# Designing a nanobody against an ascorbate-specific PTS EIIA component

The target is the ascorbate-specific PTS system EIIA component from Atopobiaceae.

Target sequence: MADSQKFAFQDMLKVENIQILDSVQDWREGVRVSLDPLVKGGYAEQRYADNVVKDIESVGPYVVLTDDIALIHARPEEGAIKTQMGLLLLRKPVQFEGSDSCVTLLFALSAEDPNSHVDAIKVLATFCMDESKVARLKESETPEEIYHLLIAESEATDRAGESVLSASE

Starting nanobody, numbered sequentially along the chain: EVQLVESGGGLVQAGGSLRLSCAASGSVGSIKVAGWYRQAPGKQRVVVASIFGNGETIYSNSVKGRFTISRDNAKNTVYLQMNSLKPEDTAVYYCWLFDSSLPFYWGQGTQVTVSS

A model of the two together, with the target as the first chain:
Amino acid sequence: MADSQKFAFQDMLKVENIQILDSVQDWREGVRVSLDPLVKGGYAEQRYADNVVKDIESVGPYVVLTDDIALIHARPEEGAIKTQMGLLLLRKPVQFEGSDSCVTLLFALSAEDPNSHVDAIKVLATFCMDESKVARLKESETPEEIYHLLIAESEATDRAGESVLSASE
Amino acid sequence: EVQLVESGGGLVQAGGSLRLSCAASGSVGSIKVAGWYRQAPGKQRVVVASIFGNGETIYSNSVKGRFTISRDNAKNTVYLQMNSLKPEDTAVYYCWLFDSSLPFYWGQGTQVTVSS
């Protein structure tokens, strides 16, 4: 019963939540800009972005996953309303305080409950495993291109999961 | 507050095996995703294996068929069985986990060195 609400990745991501910018002034702006579509869309409260910044200042750059990728998120009680994802692609990377990594892909996540975002984390993990997939995202010229790449990866991930289960038969 | 402790690294000859362990302690909720990433000198961090709450696993192409991720929820422990090791597997291996409480938790890493 706990997982009766299944969120397909394509229900969590909309083209209007994908942004391409040349640069941001610093990592704090990167956090706020990456989350802005989620706040405007009612998926996260205004304070959510402030809380992510405070969390990073307090405990360090936990959001940085790989050299190119960060997952901008905080705990649900810090202002998440509904599960939704966004992405900010920066042409010029930003460096998070306390990390040597230079990040160009800031995935934004608001997660309302523990089960609603697993598919998003699964897709994100495939990019963290494969530098060529990251390079394809970084070359994108429009939010629509990025959207289609992410949806295609979600569909490939679903097929891989089905293949594993079938092979065990 | 969650702490992760990796163990099981070491020096091994090519073709050999190692088993890495990652014990989670503290206020661990229900683990939804766990994994291992590695970073070789001068290289980017890459995730090599992940295991999800439903038991599903995914692997990078470089380790598929040689590495197996598993977990023991009763012990809050995640394992990485590494077989048929190659010199290119030489790296610091880090455990990570994601539970319902966010944020991601990271271990301190364990060195694996594979001699030719």

Every structure and outcome here is a computer prediction, not a laboratory measurement.

## The aromatic contacts of CDR3 and CDR2

Problem: The L102->H/F104->R variant is claimed to bind better than the starting baseline. Agree or disagree?

Solution: Disagree; predicted binding is far worse. In the baseline, L102 rests on target H73, and F104 on target L65, L71 and H73. The variant has no reliable pose, perhaps because polar replacements suit this largely greasy patch poorly.

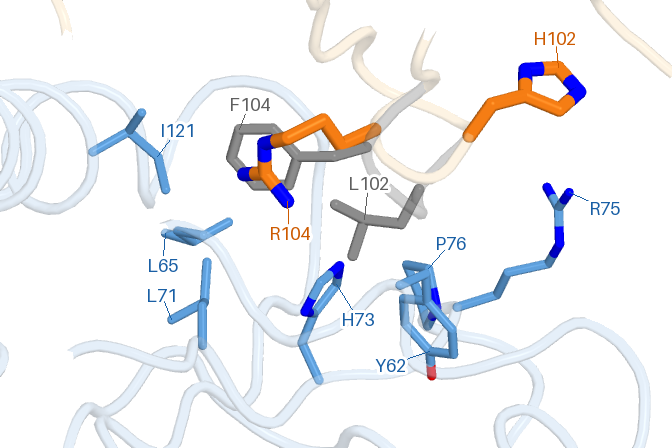
L102->H/F104->R overlaid on the baseline pose near target L65, L71 and H73, with old side chains gray, new ones orange and target residues blue. These views use one predicted model apiece and draw its polar contacts as dashes; some don't hold up in repeat predictions, and the text doesn't count them.

Problem: Does F52->L improve complementarity with the target?

Solution: No, modelled binding worsens sharply. F52 in CDR2 lies against target K122, and with leucine the docking becomes uncertain. A flat ring probably supports lysine's long hydrocarbon stem better.

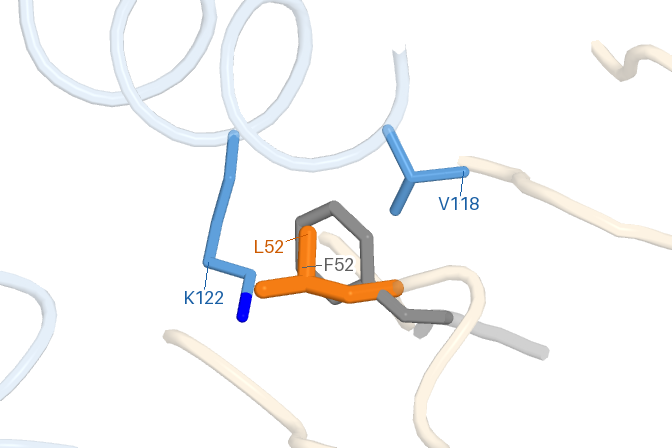
F52->L overlaid on the baseline pose beside target V118 and K122.

Problem: Does F98->L/S101->R/P103->L undermine what the baseline does well?

Solution: Yes, predicted binding is worse. In the baseline's CDR3, F98 covers target H117 and I121, S101 grazes target R75, and P103 meets target Y62. No dependable pose emerges, and the three mutations cannot be separated here.

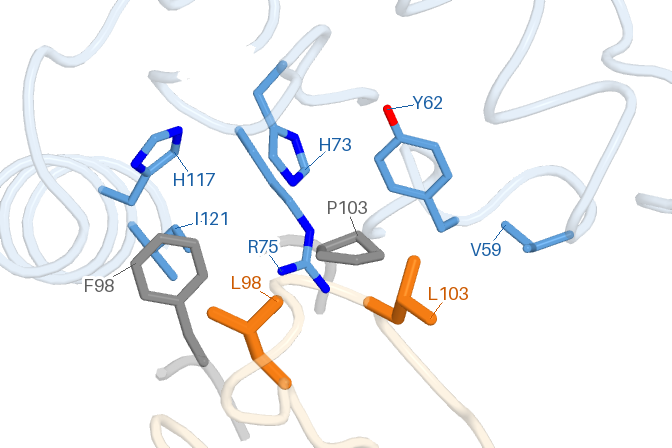
F98->L/P103->L near target Y62, H117 and I121.

Problem: Is Y59->R/F98->I a better, worse or equivalent binder?

Solution: Much worse, by prediction, with no settled pose. Y59 only brushes target M129, so the likelier cost is losing F98's ring against target H117 and I121.

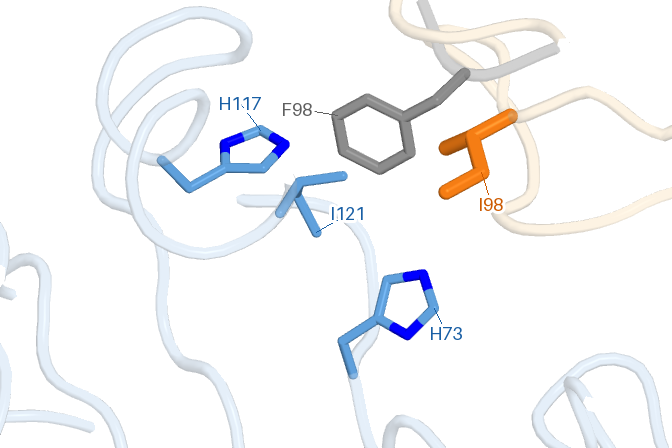
F98->I beside target H73, H117 and I121.

Problem: How does Y59->G/L102->F/F104->V stack up against the baseline?

Solution: Far behind in computed binding, and it cannot be placed reliably. Valine may be too short to span target L65, L71 and H73 as F104 does, though the changes beside target M129 (Y59) and H73 (L102) could contribute.

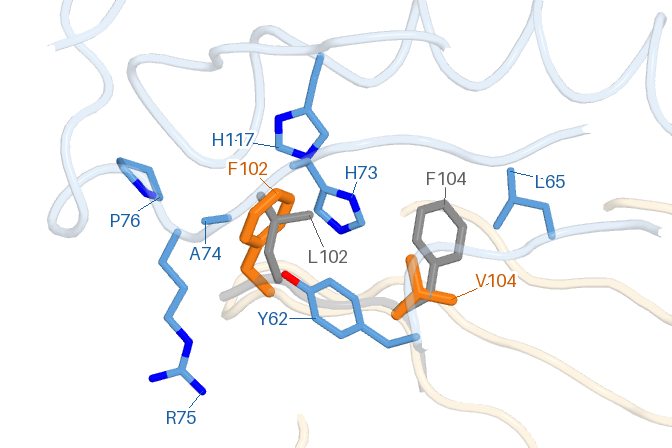
L102->F/F104->V near target L65, H73 and P76.

Problem: Suppose someone claims S101->R/L102->F beats the baseline. Agree or disagree?

Solution: Disagree; it is expected to bind worse. Binder S101 sits at the edge of target R75, so arginine might bring repulsion, while phenylalanine adds bulk against target H73. Without a trustworthy pose, both explanations remain guesses.

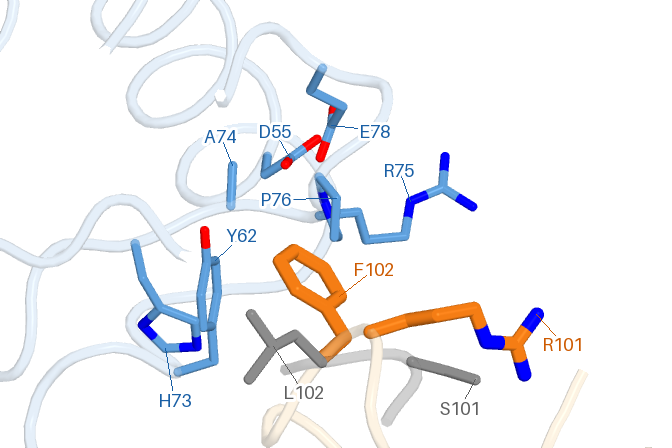
S101->R/L102->F near target H73, R75 and P76.

## Along the target helix, H117 to M129

Problem: Does I58->W make for a better fit?

Solution: No, predicted binding falls steeply. I58 in CDR2 nestles against target M129, whereas the tryptophan variant finds no convincing pose. Its double ring may be too large for this spot.

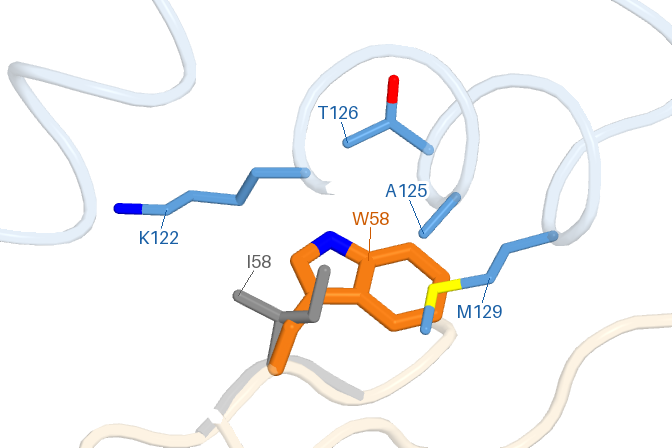
I58->W overlaid on the baseline pose near target K122, T126 and M129.

Problem: Does S50->G/F52->R/P103->L erode the baseline's strengths?

Solution: Yes, modelled binding is far worse and the pose is unresolved. The mutations remove S50's light touch on target A125 and M129, F52's ring on target K122, and P103's contact with target Y62. Placing arginine beside that lysine is one plausible liability.

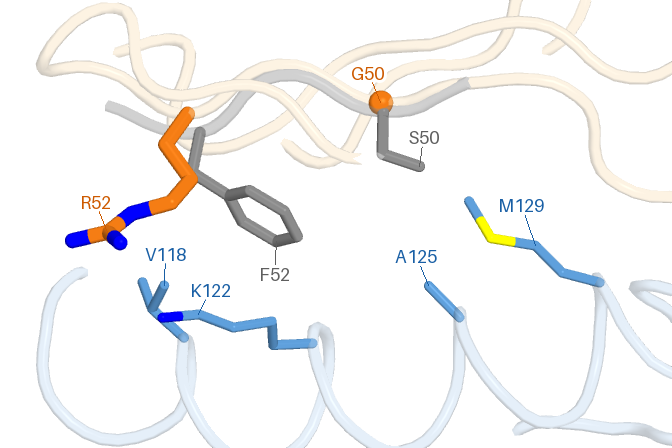
S50->G/F52->R overlaid on the baseline pose near target K122, A125 and M129.

Problem: Evaluate F98->L alone: better, worse or equivalent?

Solution: A worse binder, as predicted, with uncertain docking. Leucine keeps the hydrophobic character, so target H117 and I121 seem to need phenylalanine's broad face as well. This mutation could account for the earlier F98->L/S101->R/P103->L result.

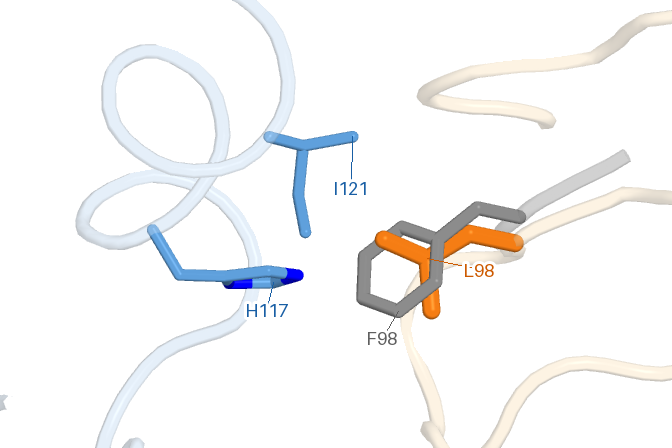
F98->L beside target H117 and I121.

Problem: Where does F52->Y/E56->D/I58->L stand against the baseline?

Solution: Ahead of it in predicted binding. Y52 keeps a ring on target K122, and the shorter D56 retains the salt bridge while also nestling against that lysine. L58 now reaches target K122 as well as M129. Together they probably enclose the lysine more snugly, though none earns individual credit. This becomes the baseline.

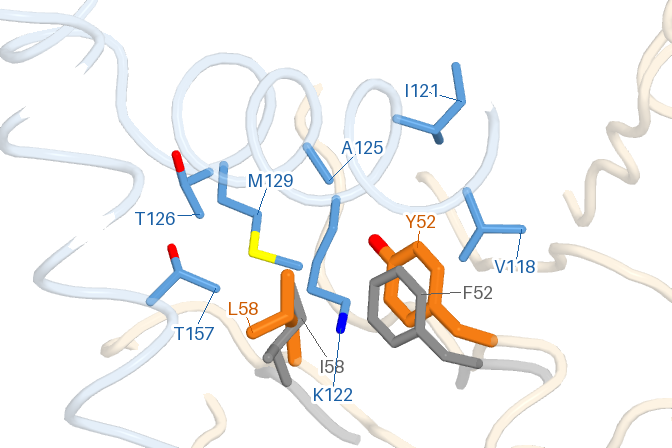
F52->Y/I58->L near target V118, K122 and M129.

## The CDR3 tip and the CDR2 edge

Problem: The claim is that P103->R outperforms the baseline. Agree or disagree?

Solution: Agree; predicted binding is far better. P103 lies against target Y62 and H73, while arginine comes close to the like charge of target R75, which hardly explains the gain. Elsewhere, binder R45 and L102 gain backbone hydrogen bonds to target D67 and H73 respectively, and L102 reaches target P76. Removing the rigid proline may let the loop settle better. R103 joins the baseline.

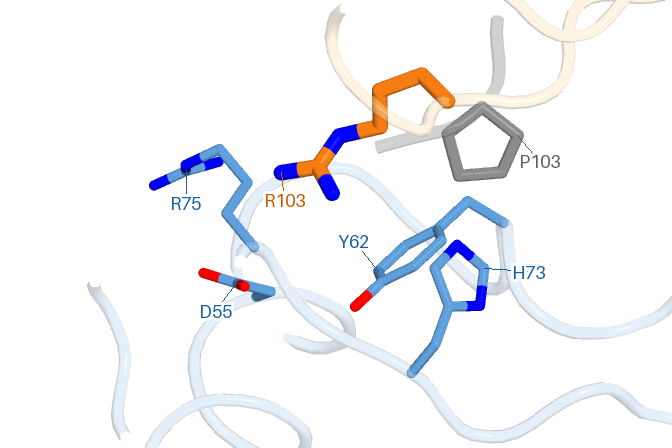
P103->R near target D55, Y62, H73 and R75.

Problem: Does L58->F improve complementarity?

Solution: No, computed binding is about unchanged. Phenylalanine keeps leucine's contacts with target K122, M129 and T157 and adds A160 and G161. Other contacts shuffle: binder W96 gains target L65 and A125, L102 trades target P76 for R75, and Q44 leaves target D67. Gains and losses seem to cancel, and L58 stays.

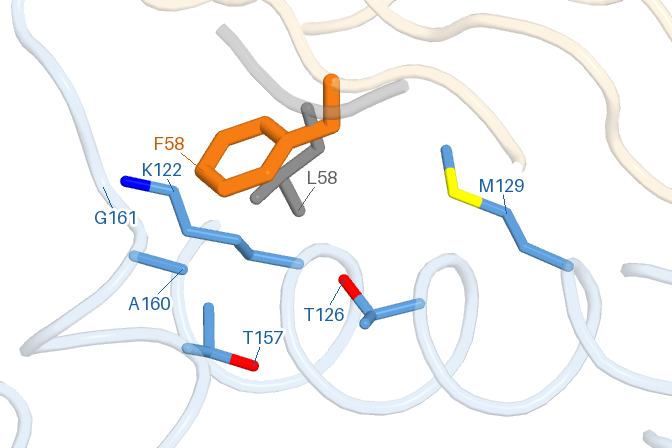
L58->F near target K122, M129, T157, A160 and G161.

Problem: Does S100->G/L102->Y undermine the baseline?

Solution: No, it builds on it, with better predicted binding. Position 100 has no lasting target contact before or after. Y102 preserves leucine's backbone hydrogen bond to target H73 and its contacts with P76, P114 and H117, and adds R75 and D113. The broader ring probably helps, though glycine's flexibility may too. Both carry forward.

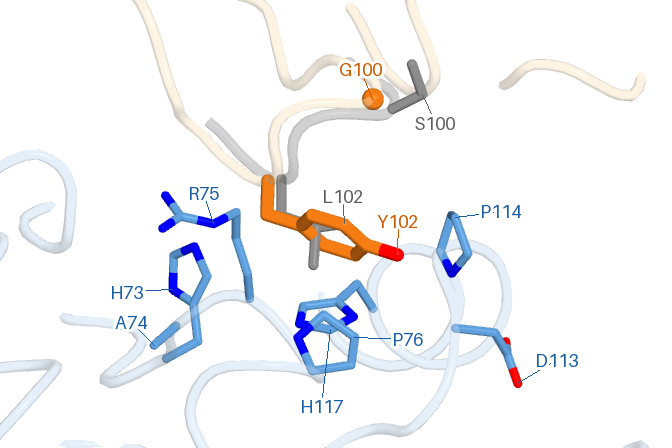
S100->G/L102->Y near target H73, R75, P76, D113, P114 and H117.

## The CDR3 face and its neighbors

Problem: Is F98->P better, worse or equivalent?

Solution: Far worse in the prediction. Proline gives up F98's hold on target H117 and I121 and makes no stable contact of its own. Binder K32 also loses target P114, and F104 loses target L71, although binder S101 gains target R75. The ring appears to help seat its neighbors.

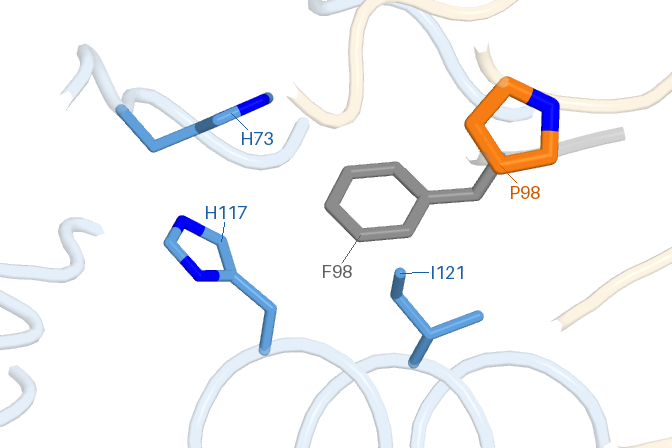
F98->P beside target H73, H117 and I121.

Problem: How does Y52->R/Y102->R/F104->Y compare with the baseline?

Solution: Far behind in modelled binding, without a credible pose. Arginines replace the rings lying on target K122 and R75, potentially setting like charges together. Y104 adds a hydroxyl where phenylalanine meets target L65, L71, H73 and I121. Any of these could hurt.

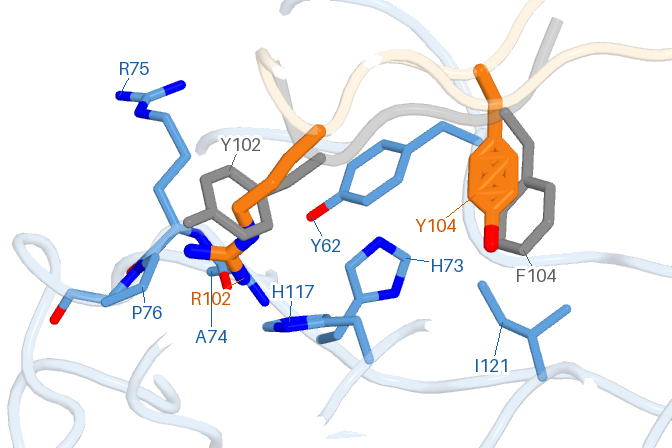
Y102->R/F104->Y overlaid on the baseline pose near target H73, R75, P76 and I121.

Problem: K32->F/F98->T/R103->K is said to bind better than the baseline. Agree or disagree?

Solution: Disagree; expected binding is far worse. F32 in CDR1 keeps target P114 and adds V118, and binder W96 gains target I121, but T98 only skims target H117 and I121. In the current baseline, R103 forms a salt bridge with target D55 and leans on Y62; K103 touches target V59 and Y62 but lacks the bridge. Those losses probably outweigh the additions.

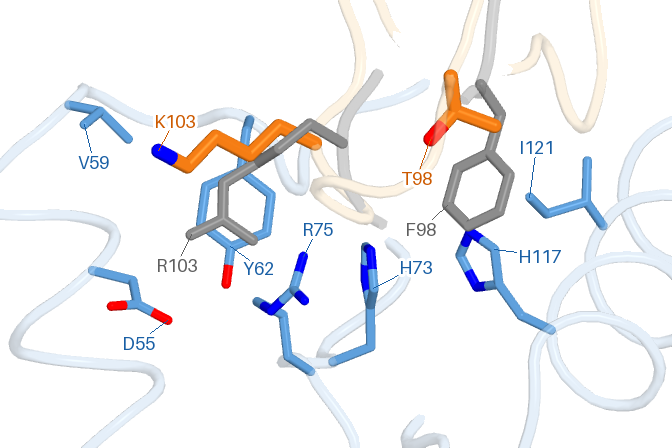
F98->T/R103->K near target D55, Y62, H117 and I121.

Problem: Does S50->G/Y102->P/R103->N fit the target better?

Solution: No, predicted binding worsens greatly and the placement is unreliable. S50 contributes little direct contact, but proline removes Y102's broad ring and constrains a backbone that bonds to target H73. Neutral asparagine cannot replace R103's salt bridge with target D55. The individual costs are unknown.

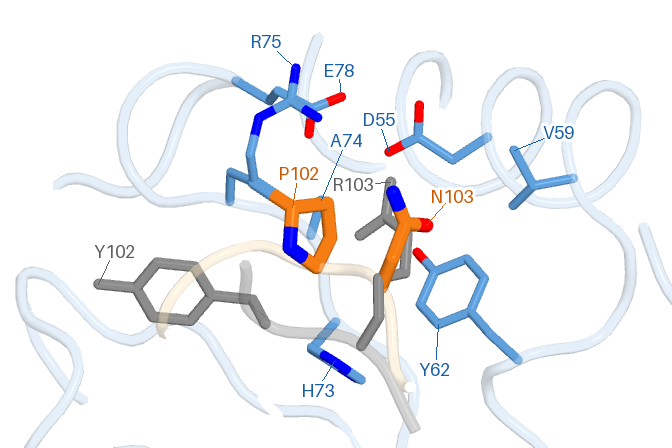
Y102->P/R103->N near target D55, Y62, H73 and R75.

## What the target wants

The best design carries F52->Y/E56->D/I58->L/S100->G/L102->Y/P103->R. It is predicted to bind far better than the start, with a confidently modelled interface.

Final sequence: EVQLVESGGGLVQAGGSLRLSCAASGSVGSIKVAGWYRQAPGKQRVVVASIYGNGDTLYSNSVKGRFTISRDNAKNTVYLQMNSLKPEDTAVYYCWLFDGSYRFYWGQGTQVTVSS

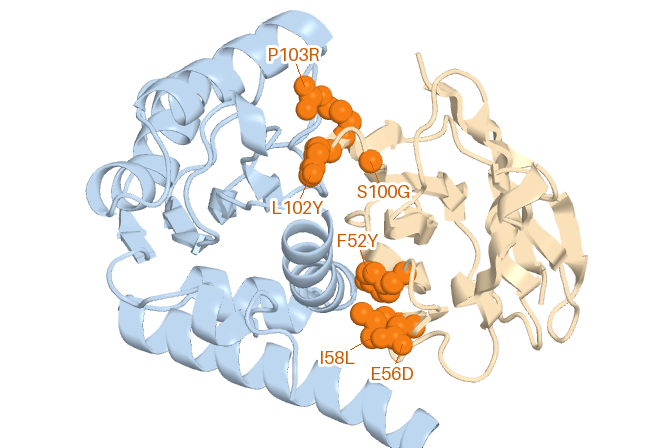
The final complex, with the target pale blue, the binder pale orange and side chains that differ from the start as orange spheres.

In CDR3, the predictions favor F98 on target H117 and I121, and F104 on target L65, L71, H73 and I121. They also favor Y102, tested together with G100, spread across target R75, P76, D113, P114 and H117, and R103 within reach of target D55.

In CDR2, they favor surrounding target K122 with a ring at 52, an acid at 56, and leucine or phenylalanine at 58, which also meets target M129. The framework contributes too: binder V47 pairs its backbone with target C128, R45 bonds to target D67, and W106 rests on target V64 and L65.

The predictions argue against giving up the ring at 52 or 98, and against tryptophan at 58. Arginine at 52, 101 or 102, close to the target's positive charges, and replacements for F104 also look risky, although those appear only in combination with other mutations.